Client: The target is a FeoA-like domain-containing ferrous iron transporter protein from Halothiobacillus. Its sequence is: MLALSQLLSRSDTPAMPHTSSQHSHAPSASFGIGLAVRGSHVRVVGLTGEHPALAKRLEGMGIHAGSELEILQREGGALIVRIGSSRVALGAGMVHKIVVTAQS

The starting nanobody is: QVQLVESGGGLVQAGGSLRLSCAASGRTSSINAMGWFRQAPGKEREFVAAIQLALGSTYYADSVKGRFTISRDNAKNTVYLQMNSLKPEDTAVYYCAARLGLGPVSRNEKKYDYWGQGTQVTVSS

Predicted complex (target, then binder):
Amino acid sequence: MLALSQLLSRSDTPAMPHTSSQHSHAPSASFGIGLAVRGSHVRVVGLTGEHPALAKRLEGMGIHAGSELEILQREGGALIVRIGSSRVALGAGMVHKIVVTAQS
Amino acid sequence: QVQLVESGGGLVQAGGSLRLSCAASGRTSSINAMGWFRQAPGKEREFVAAIQLALGSTYYADSVKGRFTISRDNAKNTVYLQMNSLKPEDTAVYYCAARLGLGPVSRNEKKYDYWGQGTQVTVSS
């Protein structure tokens, strides 16, 4: 009975759904982009938390909420992805911070 | 570059309902989250509810859970706040806010980039 109340969300609590959500729509399954398989398409939801430098860098690459990315290559912990006509590298430190959903 | 226009406020008796709307216009494609805050006279502005637009995930202040529902119509760039079982303590100016970029939905008003001018909700006993 105490689990929900410890989410006495402070001002900066990330919005990622976890445990029970109340009166929300059933969300699409979301996951870190680092779990995406080569050849798949994903849609960007946002970041796991407050990462202003990463957010600015992704925006500079043309990556926004709702952007579709194709996973082209995995190199260790890093990913090479396509957005539109561009290819970009997402380093290992980035990939676990970027939340996506699978694209059919 | 984003404008937010609230509507639907007014005077209502306790136990009644109101539905607030917030229409976004301008460069709306970068809006990741929208939410509602309220400020009662003599009090600090407080979080009410927010929704992440892509996934539809919702968050509520404890004081409104079970009575208020936030929803979205992404085609119209509009969010709604259905307020049921209204109480005199819900009396406040209600503000719509939008967060651009990739940051998560937040209860912290300082994370929101654009704000409406507010709509008055008055609940009489």

Where does it sit?

Consultant: Against a strand, a helix and neighbouring loops. Structures and outcomes alike are computed here, not measured by experiment. Numbering runs sequentially along each chain.

In the binder's CDR3, Leu102 nestles among target Gly46, Leu47, Ala55, Leu58, His64 and Ala65, with a backbone hydrogen bond to Leu47. Binder Arg99 forms a salt bridge with target Glu50, which binder Lys111 also touches.

Client: Does the variant with p.Tyr59Phe and p.Pro104Leu bind less or more avidly than the starting nanobody?

Consultant: More avidly, by prediction. In CDR2, Tyr59 only grazes target Pro14, whereas Phe59 meets target Leu4, Ser5, Leu8, Pro14 and Met16. Position 104 exchanges target Gly49 and Glu50 for Leu4, Leu8 and the Val45 to Leu47 strand as the pose shifts. Greasier side chains plausibly suit these largely nonpolar surfaces, though neither substitution is isolated. This becomes the parent sequence, the best so far, on which further variants are built.

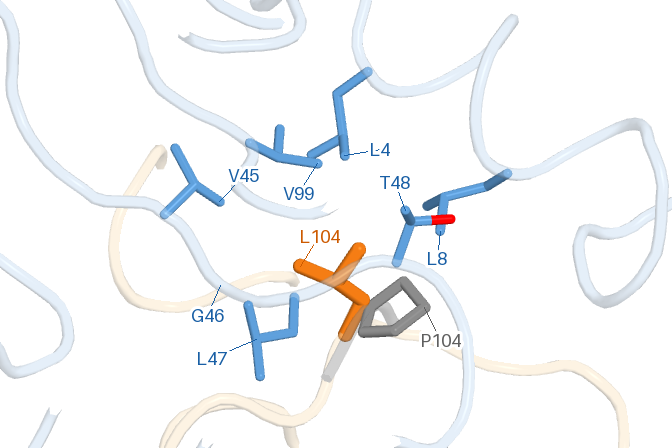
Binder p.Pro104Leu near target Leu4, Leu8 and Leu47, with the old side chain gray, the new one orange and target residues blue. Only one of the repeated predictions is pictured each time, with dashes for its possible hydrogen bonds; a bond that most other predictions lack is treated as absent in the text.

Client: Does the variant with p.Ala54Val and p.Leu104Pro show enhanced affinity over the parent sequence?

Consultant: Yes, predicted affinity is enhanced. In CDR2, Ala54 hardly reaches the target strand, while Val54 rests against target Arg43, Val45 and Ala65, perhaps filling spare space. The restored Pro104 gives up leucine's contacts for target Gly49, and binder Gln52 replaces Asn32 in hydrogen bonding to the target's Val45 backbone. Both substitutions carry forward.

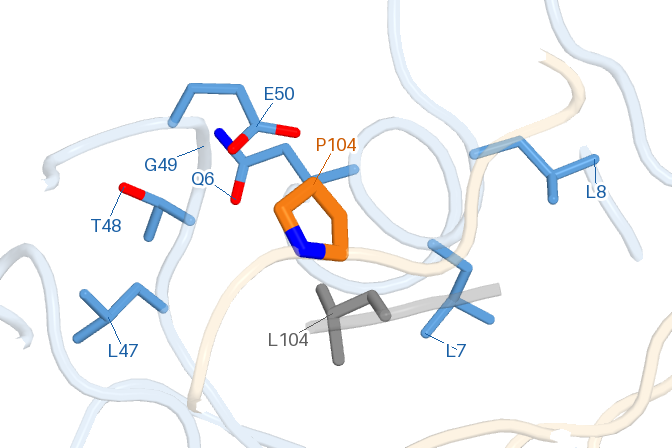
Binder p.Leu104Pro near target Leu8, Gly49 and Glu50.

Client: True or false: compared with the parent sequence, p.Ser57Arg with p.Val105Asp changes binding very little.

Consultant: False; predicted binding deteriorates sharply. Neither original residue has a steady target contact, and the variant cannot be placed reliably, so contacts do not explain the loss. The new charges may be poorly accommodated. The parent sequence stays.

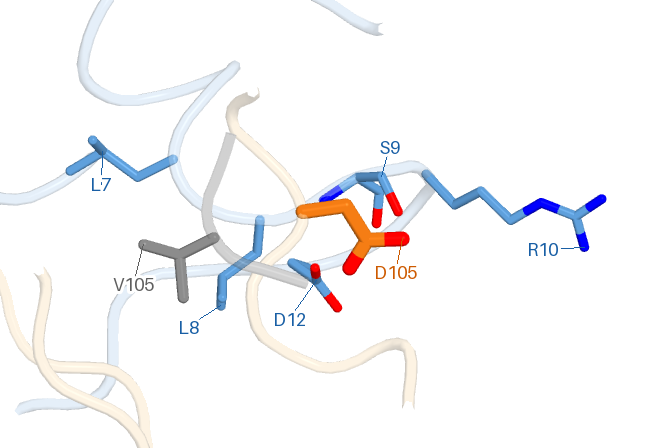
Binder p.Val105Asp, overlaid on the parent pose, near target Leu8, Arg10 and Asp12.

Client: With p.Leu55Thr and p.Leu100Ala, is the target bound less or more avidly?

Consultant: More avidly, as modelled. CDR2's Leu55 lies against target Ser30, Val45 and Thr101. The smaller, polar Thr55 keeps Val45 and gains a backbone-to-backbone hydrogen bond with target Ser28, perhaps by letting the chains approach. Binder position 100 has no steady contact either way, but could influence CDR3's shape. Both substitutions join the parent sequence.

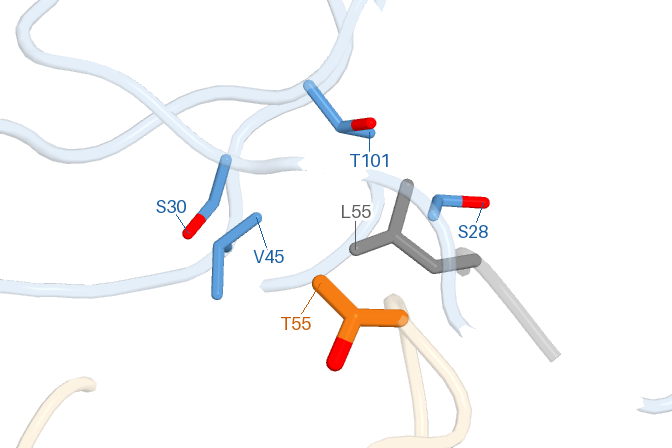
Binder p.Leu55Thr near target Ser28, Ser30, Val45 and Thr101.

Client: Do p.Val54Ser and p.Leu102Thr enhance affinity over that parent sequence?

Consultant: No, predicted affinity is greatly diminished, so neither is kept. Val54 and Leu102 both provide nonpolar packing around target Ala65 and the strand. Small hydroxyl-bearing replacements probably serve poorly there, although no dependable pose emerges.

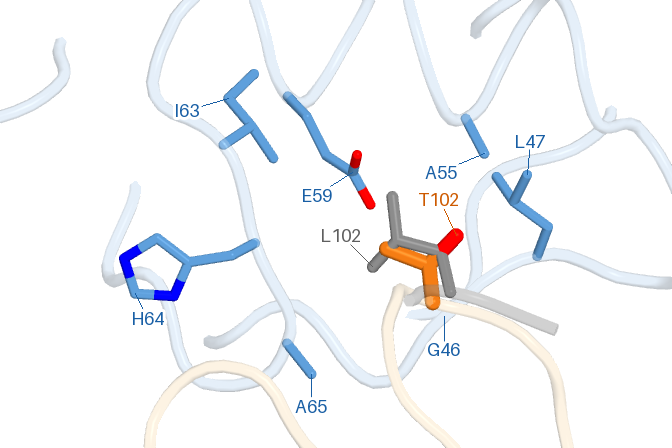
Binder p.Leu102Thr, overlaid on the parent pose, near target Leu47, Ala55 and His64.

Client: True or false: p.Gln52Tyr with p.Leu102Met makes little difference to binding.

Consultant: False; computed binding deteriorates greatly, and the pair is dropped. Met102 preserves leucine's contacts. Tyr52, however, loses glutamine's hydrogen bond to the target's Val45 backbone and touches target Met16, while binder Val54 leaves target Ala65. That suggests the bulky ring is a poor replacement for the amide, without clearing methionine.

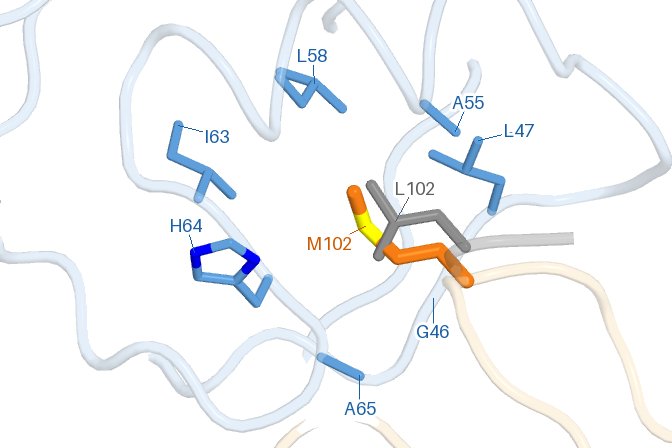
Binder p.Leu102Met near target Leu47, Leu58 and His64.

Client: Does the p.Thr55Tyr and p.Ser57Gln variant bind less or more avidly?

Consultant: Less avidly, by prediction, so the parent sequence stands. Tyr55 touches target Ala29, Ser30 and Val45 but lacks the backbone bond to Ser28. Gln57 reaches target Pro17, whereas serine brushes Pro27. The added packing may not repay the lost bond.

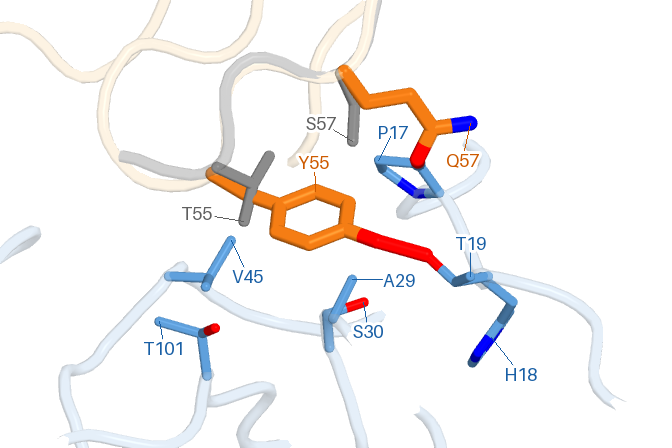
Binder p.Thr55Tyr and p.Ser57Gln, with the old binder overlaid on the new pose, near target Pro17, Ala29, Ser30 and Val45.

Client: Is affinity enhanced by p.Ser57Asn with p.Leu102Ser?

Consultant: No, it is expected to fall steeply, and both are discarded. The variant's placement is uncertain, but serine is presumably too short and polar to fill Leu102's place between target Leu47, Ala55 and Leu58.

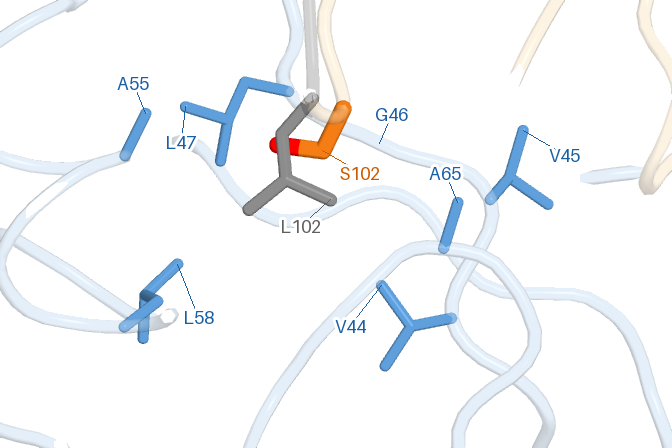
Binder p.Leu102Ser, overlaid on the parent pose, near target Leu47, Ala55 and Leu58.

Client: True or false: p.Ser57Leu with p.Gly101Asp leaves binding much the same.

Consultant: False; modelled binding is far weaker, and neither is retained. Leu57 extends serine's faint contact into packing with target Leu4, Pro17 and Pro27. Asp101, like the glycine before it, skims target Glu59. Bringing like charges together, or losing glycine's flexibility, could outweigh the new packing.

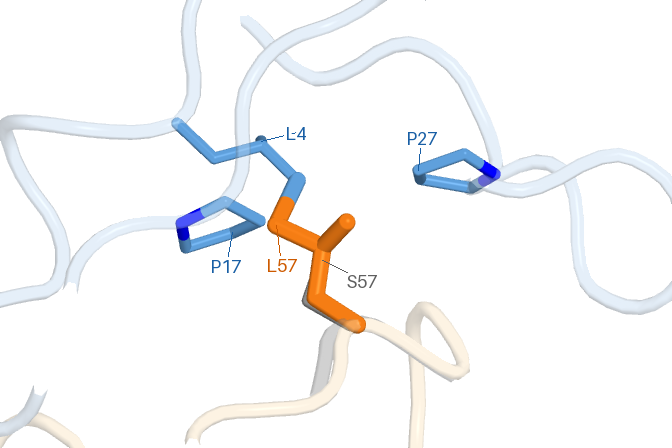
Binder p.Ser57Leu, with the old binder overlaid on the new pose, near target Leu4, Pro17 and Pro27.

Client: Do p.Arg99Ser and p.Leu102Val make the nanobody bind less or more avidly?

Consultant: Much less avidly, as computed. Ser99 loses the salt bridge to target Glu50, although binder Lys111 forms one instead. The shorter Val102 keeps the backbone bond but no longer reaches target Leu58 or Ala65, suggesting an underfilled pocket. The parent sequence is unchanged.

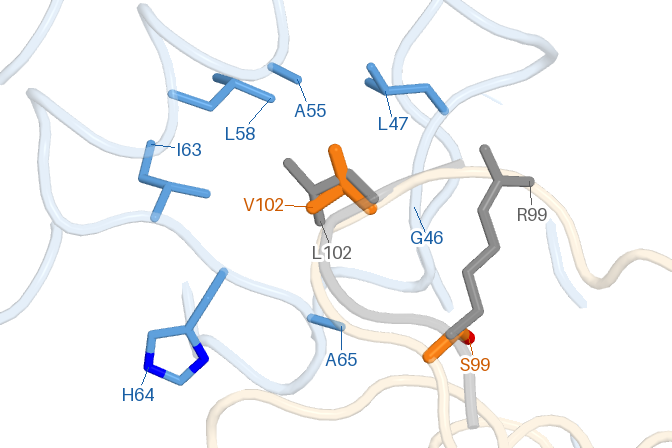
Binder p.Leu102Val and p.Arg99Ser, with target Leu47, Leu58 and Ala65.

Client: Does the p.Leu102Phe and p.Gly103Trp variant show enhanced affinity?

Consultant: No, predicted affinity is much diminished, so it is set aside. Phe102 adds target Val44 and Glu59 to leucine's contacts. Trp103 spreads over target Leu47, Gly49, Glu50, His51 and Ala55, where glycine only brushes Gly49. But binder Val54 loses target Ala65, and binder Pro104 loses target Gly49. Two large rings may displace their neighbours.

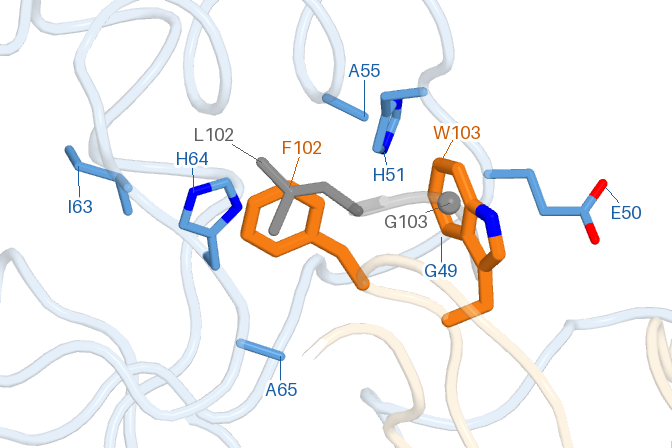
Binder p.Leu102Phe and p.Gly103Trp near target Glu50, His51 and His64.

Client: True or false: p.Arg99Thr with p.Gly101Ser hardly alters binding.

Consultant: False; binding is predicted to deteriorate severely, and both are dropped. Ser101 turns a glancing contact with target Glu59 into a hydrogen bond, but Thr99 loses the Glu50 salt bridge and the nanobody adopts a different pose. That charge pair may help orient it.

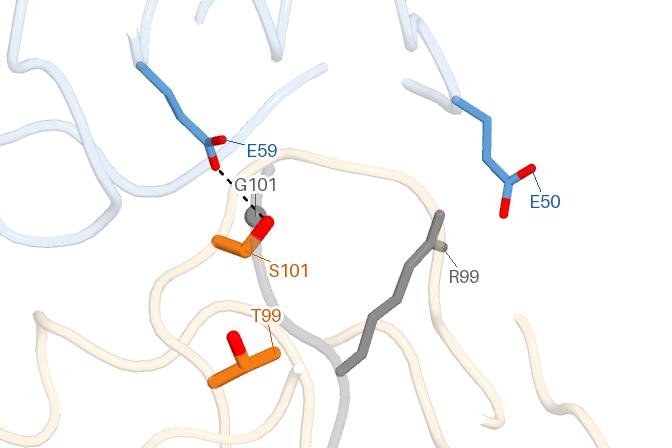
Binder p.Gly101Ser and p.Arg99Thr, with target Glu50 and Glu59.

Client: Is binding less or more avid with p.Arg99His and p.Leu102Val?

Consultant: Far less avid, by prediction, so neither carries forward. No trustworthy pose is available. Histidine, shorter and mostly neutral, is unlikely to match arginine against target Glu50, and valine again lacks leucine's reach.

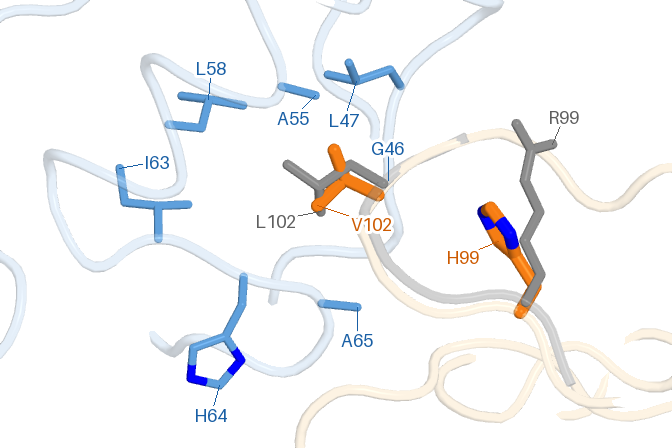
Binder p.Leu102Val and p.Arg99His, with target Leu47, Ala55 and Leu58.

Client: Do p.Ser57Leu and p.Leu102Thr give enhanced affinity?

Consultant: No, computed affinity is greatly diminished. Leu57 again gains packing with target Leu4, Pro17 and Pro27. Thr102 holds the backbone bond but rests only against target Leu47 and His64. Peripheral contacts apparently cannot make up for a poorly filled pocket. The parent sequence remains.

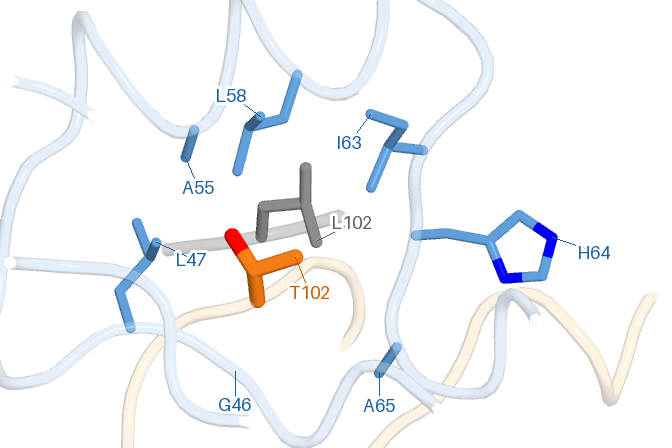
Binder p.Leu102Thr near target Leu47, Leu58 and His64.

Client: True or false: p.Gly56Asp with p.Arg99Asp changes binding very little.

Consultant: False; modelled binding deteriorates sharply, and the variant is rejected. Position 56 merely grazes target Pro27 before and after. Asp99 loses the salt bridge and may be repelled by target Glu50. Binder Lys111 pairs with that glutamate instead, without rescuing the variant.

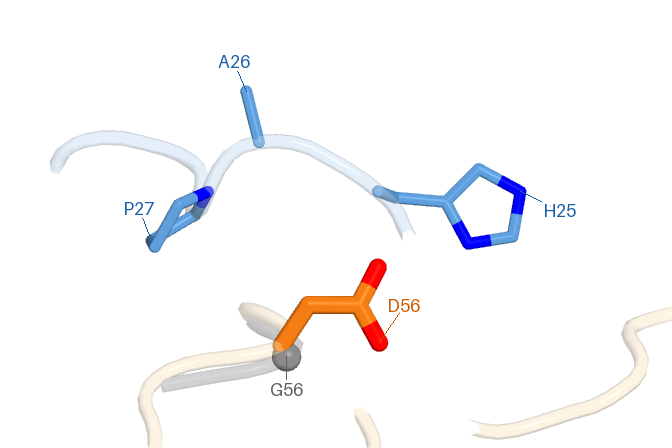
Binder p.Gly56Asp near target His25, Ala26 and Pro27.

Client: Does the p.Ser57Asn and p.Gly103Val variant bind less or more avidly?

Consultant: Much less avidly, in the predictions, and it is not kept. Both positions remain at the fringe of contact, yet binder Leu102 loses target Gly46 and its backbone bond to Leu47. Glycine may allow a loop conformation that branched valine resists.

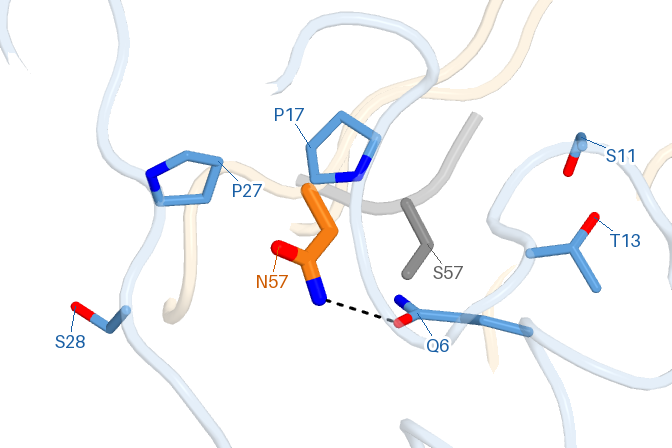
Binder p.Ser57Asn near target Pro17, Pro27 and Ser28.

Client: Is affinity enhanced with p.Arg99Glu and p.Pro104Ala?

Consultant: No, it is predicted to be far lower, so the parent sequence holds. Glu99 loses target Glu50, which again pairs with binder Lys111, and Ala104 loses proline's contact with target Gly49. Charge reversal and a looser loop could both contribute.

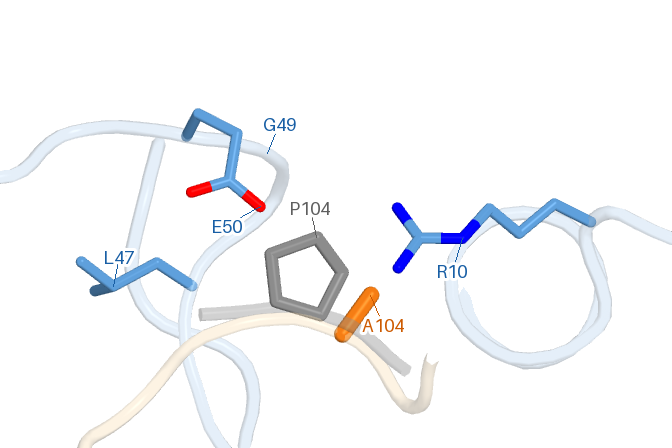
Binder p.Pro104Ala near target Leu47, Gly49 and Glu50.

Client: True or false: p.Val54Phe with p.Pro104Gly has little effect on binding.

Consultant: False; expected binding deteriorates greatly, and both are discarded. Without a reliable pose, the explanation is tentative: phenylalanine may overcrowd valine's place against target Arg43, Val45 and Ala65, while glycine removes proline's rigidity beside target Gly49.

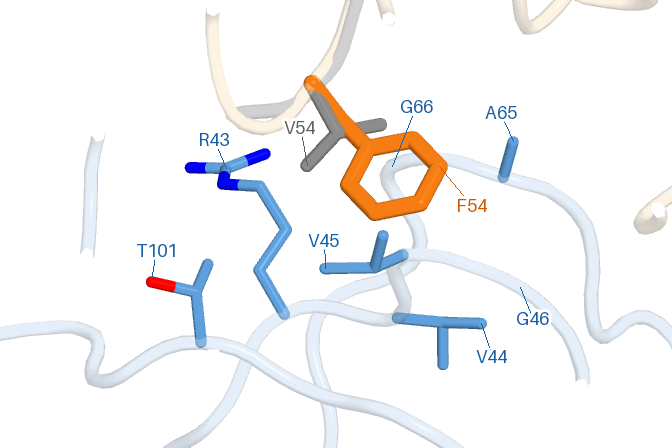
Binder p.Val54Phe, overlaid on the parent pose, near target Arg43, Val45 and Ala65.

Client: With p.Gly56Leu and p.Leu102Phe, does the nanobody bind less or more avidly?

Consultant: Less avidly, as modelled, so neither is adopted. Leu56 stays marginal, skimming target His25 and Pro27. Phe102 keeps the backbone bond and gains target Val44, Glu59 and Ile63, but loses Ala65, while binder Lys111 leaves target Glu50. The pocket's shape may suit leucine better than a rigid ring.

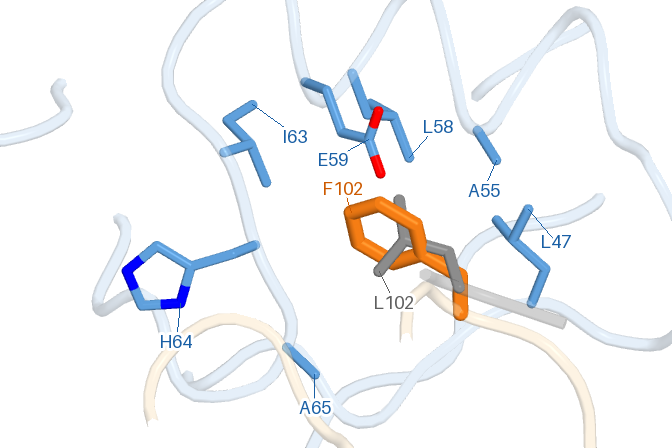
Binder p.Leu102Phe near target Leu47, Glu59 and Ile63.

Client: Which design is best overall?

Consultant: The one carrying p.Ala54Val, p.Leu55Thr, p.Tyr59Phe and p.Leu100Ala, with Pro104 restored. It is predicted to bind far better than the start, and its interface is modelled with confidence. Its sequence is: QVQLVESGGGLVQAGGSLRLSCAASGRTSSINAMGWFRQAPGKEREFVAAIQLVTGSTFYADSVKGRFTISRDNAKNTVYLQMNSLKPEDTAVYYCAARAGLGPVSRNEKKYDYWGQGTQVTVSS

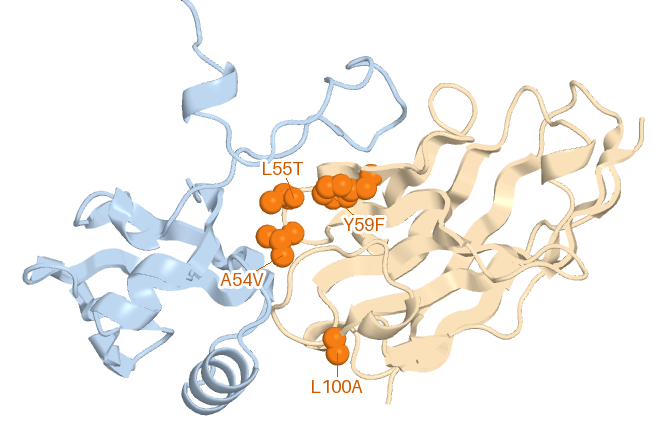
The whole final complex, with the target pale blue, the binder pale orange and side chains that differ from the start as orange spheres.

Client: What does this target want from a binder?

Consultant: The predictions favor leucine at binder position 102, filling the pocket around target Leu47, Ala55 and Leu58 while bonding to the Leu47 backbone. They also favor a long, positive Arg99 opposite target Glu50, with binder Lys111 alongside, and Pro104 against target Gly49. In CDR2, they favor Gln52 bonding to the target's Val45 backbone, a compact nonpolar Val54 on the strand, and a small Thr55 whose backbone pairs with target Ser28.

They disfavor shorter, polar or aromatic residues at binder position 102, neutral or acidic ones at 99, and replacements for glycines 56, 101 and 103. No variant with a larger residue at 57 comes out ahead, even when it adds contacts. Because the substitutions come in pairs, each preference is an inference, but together they point to close fit and preserved backbone bonds over extra bulk.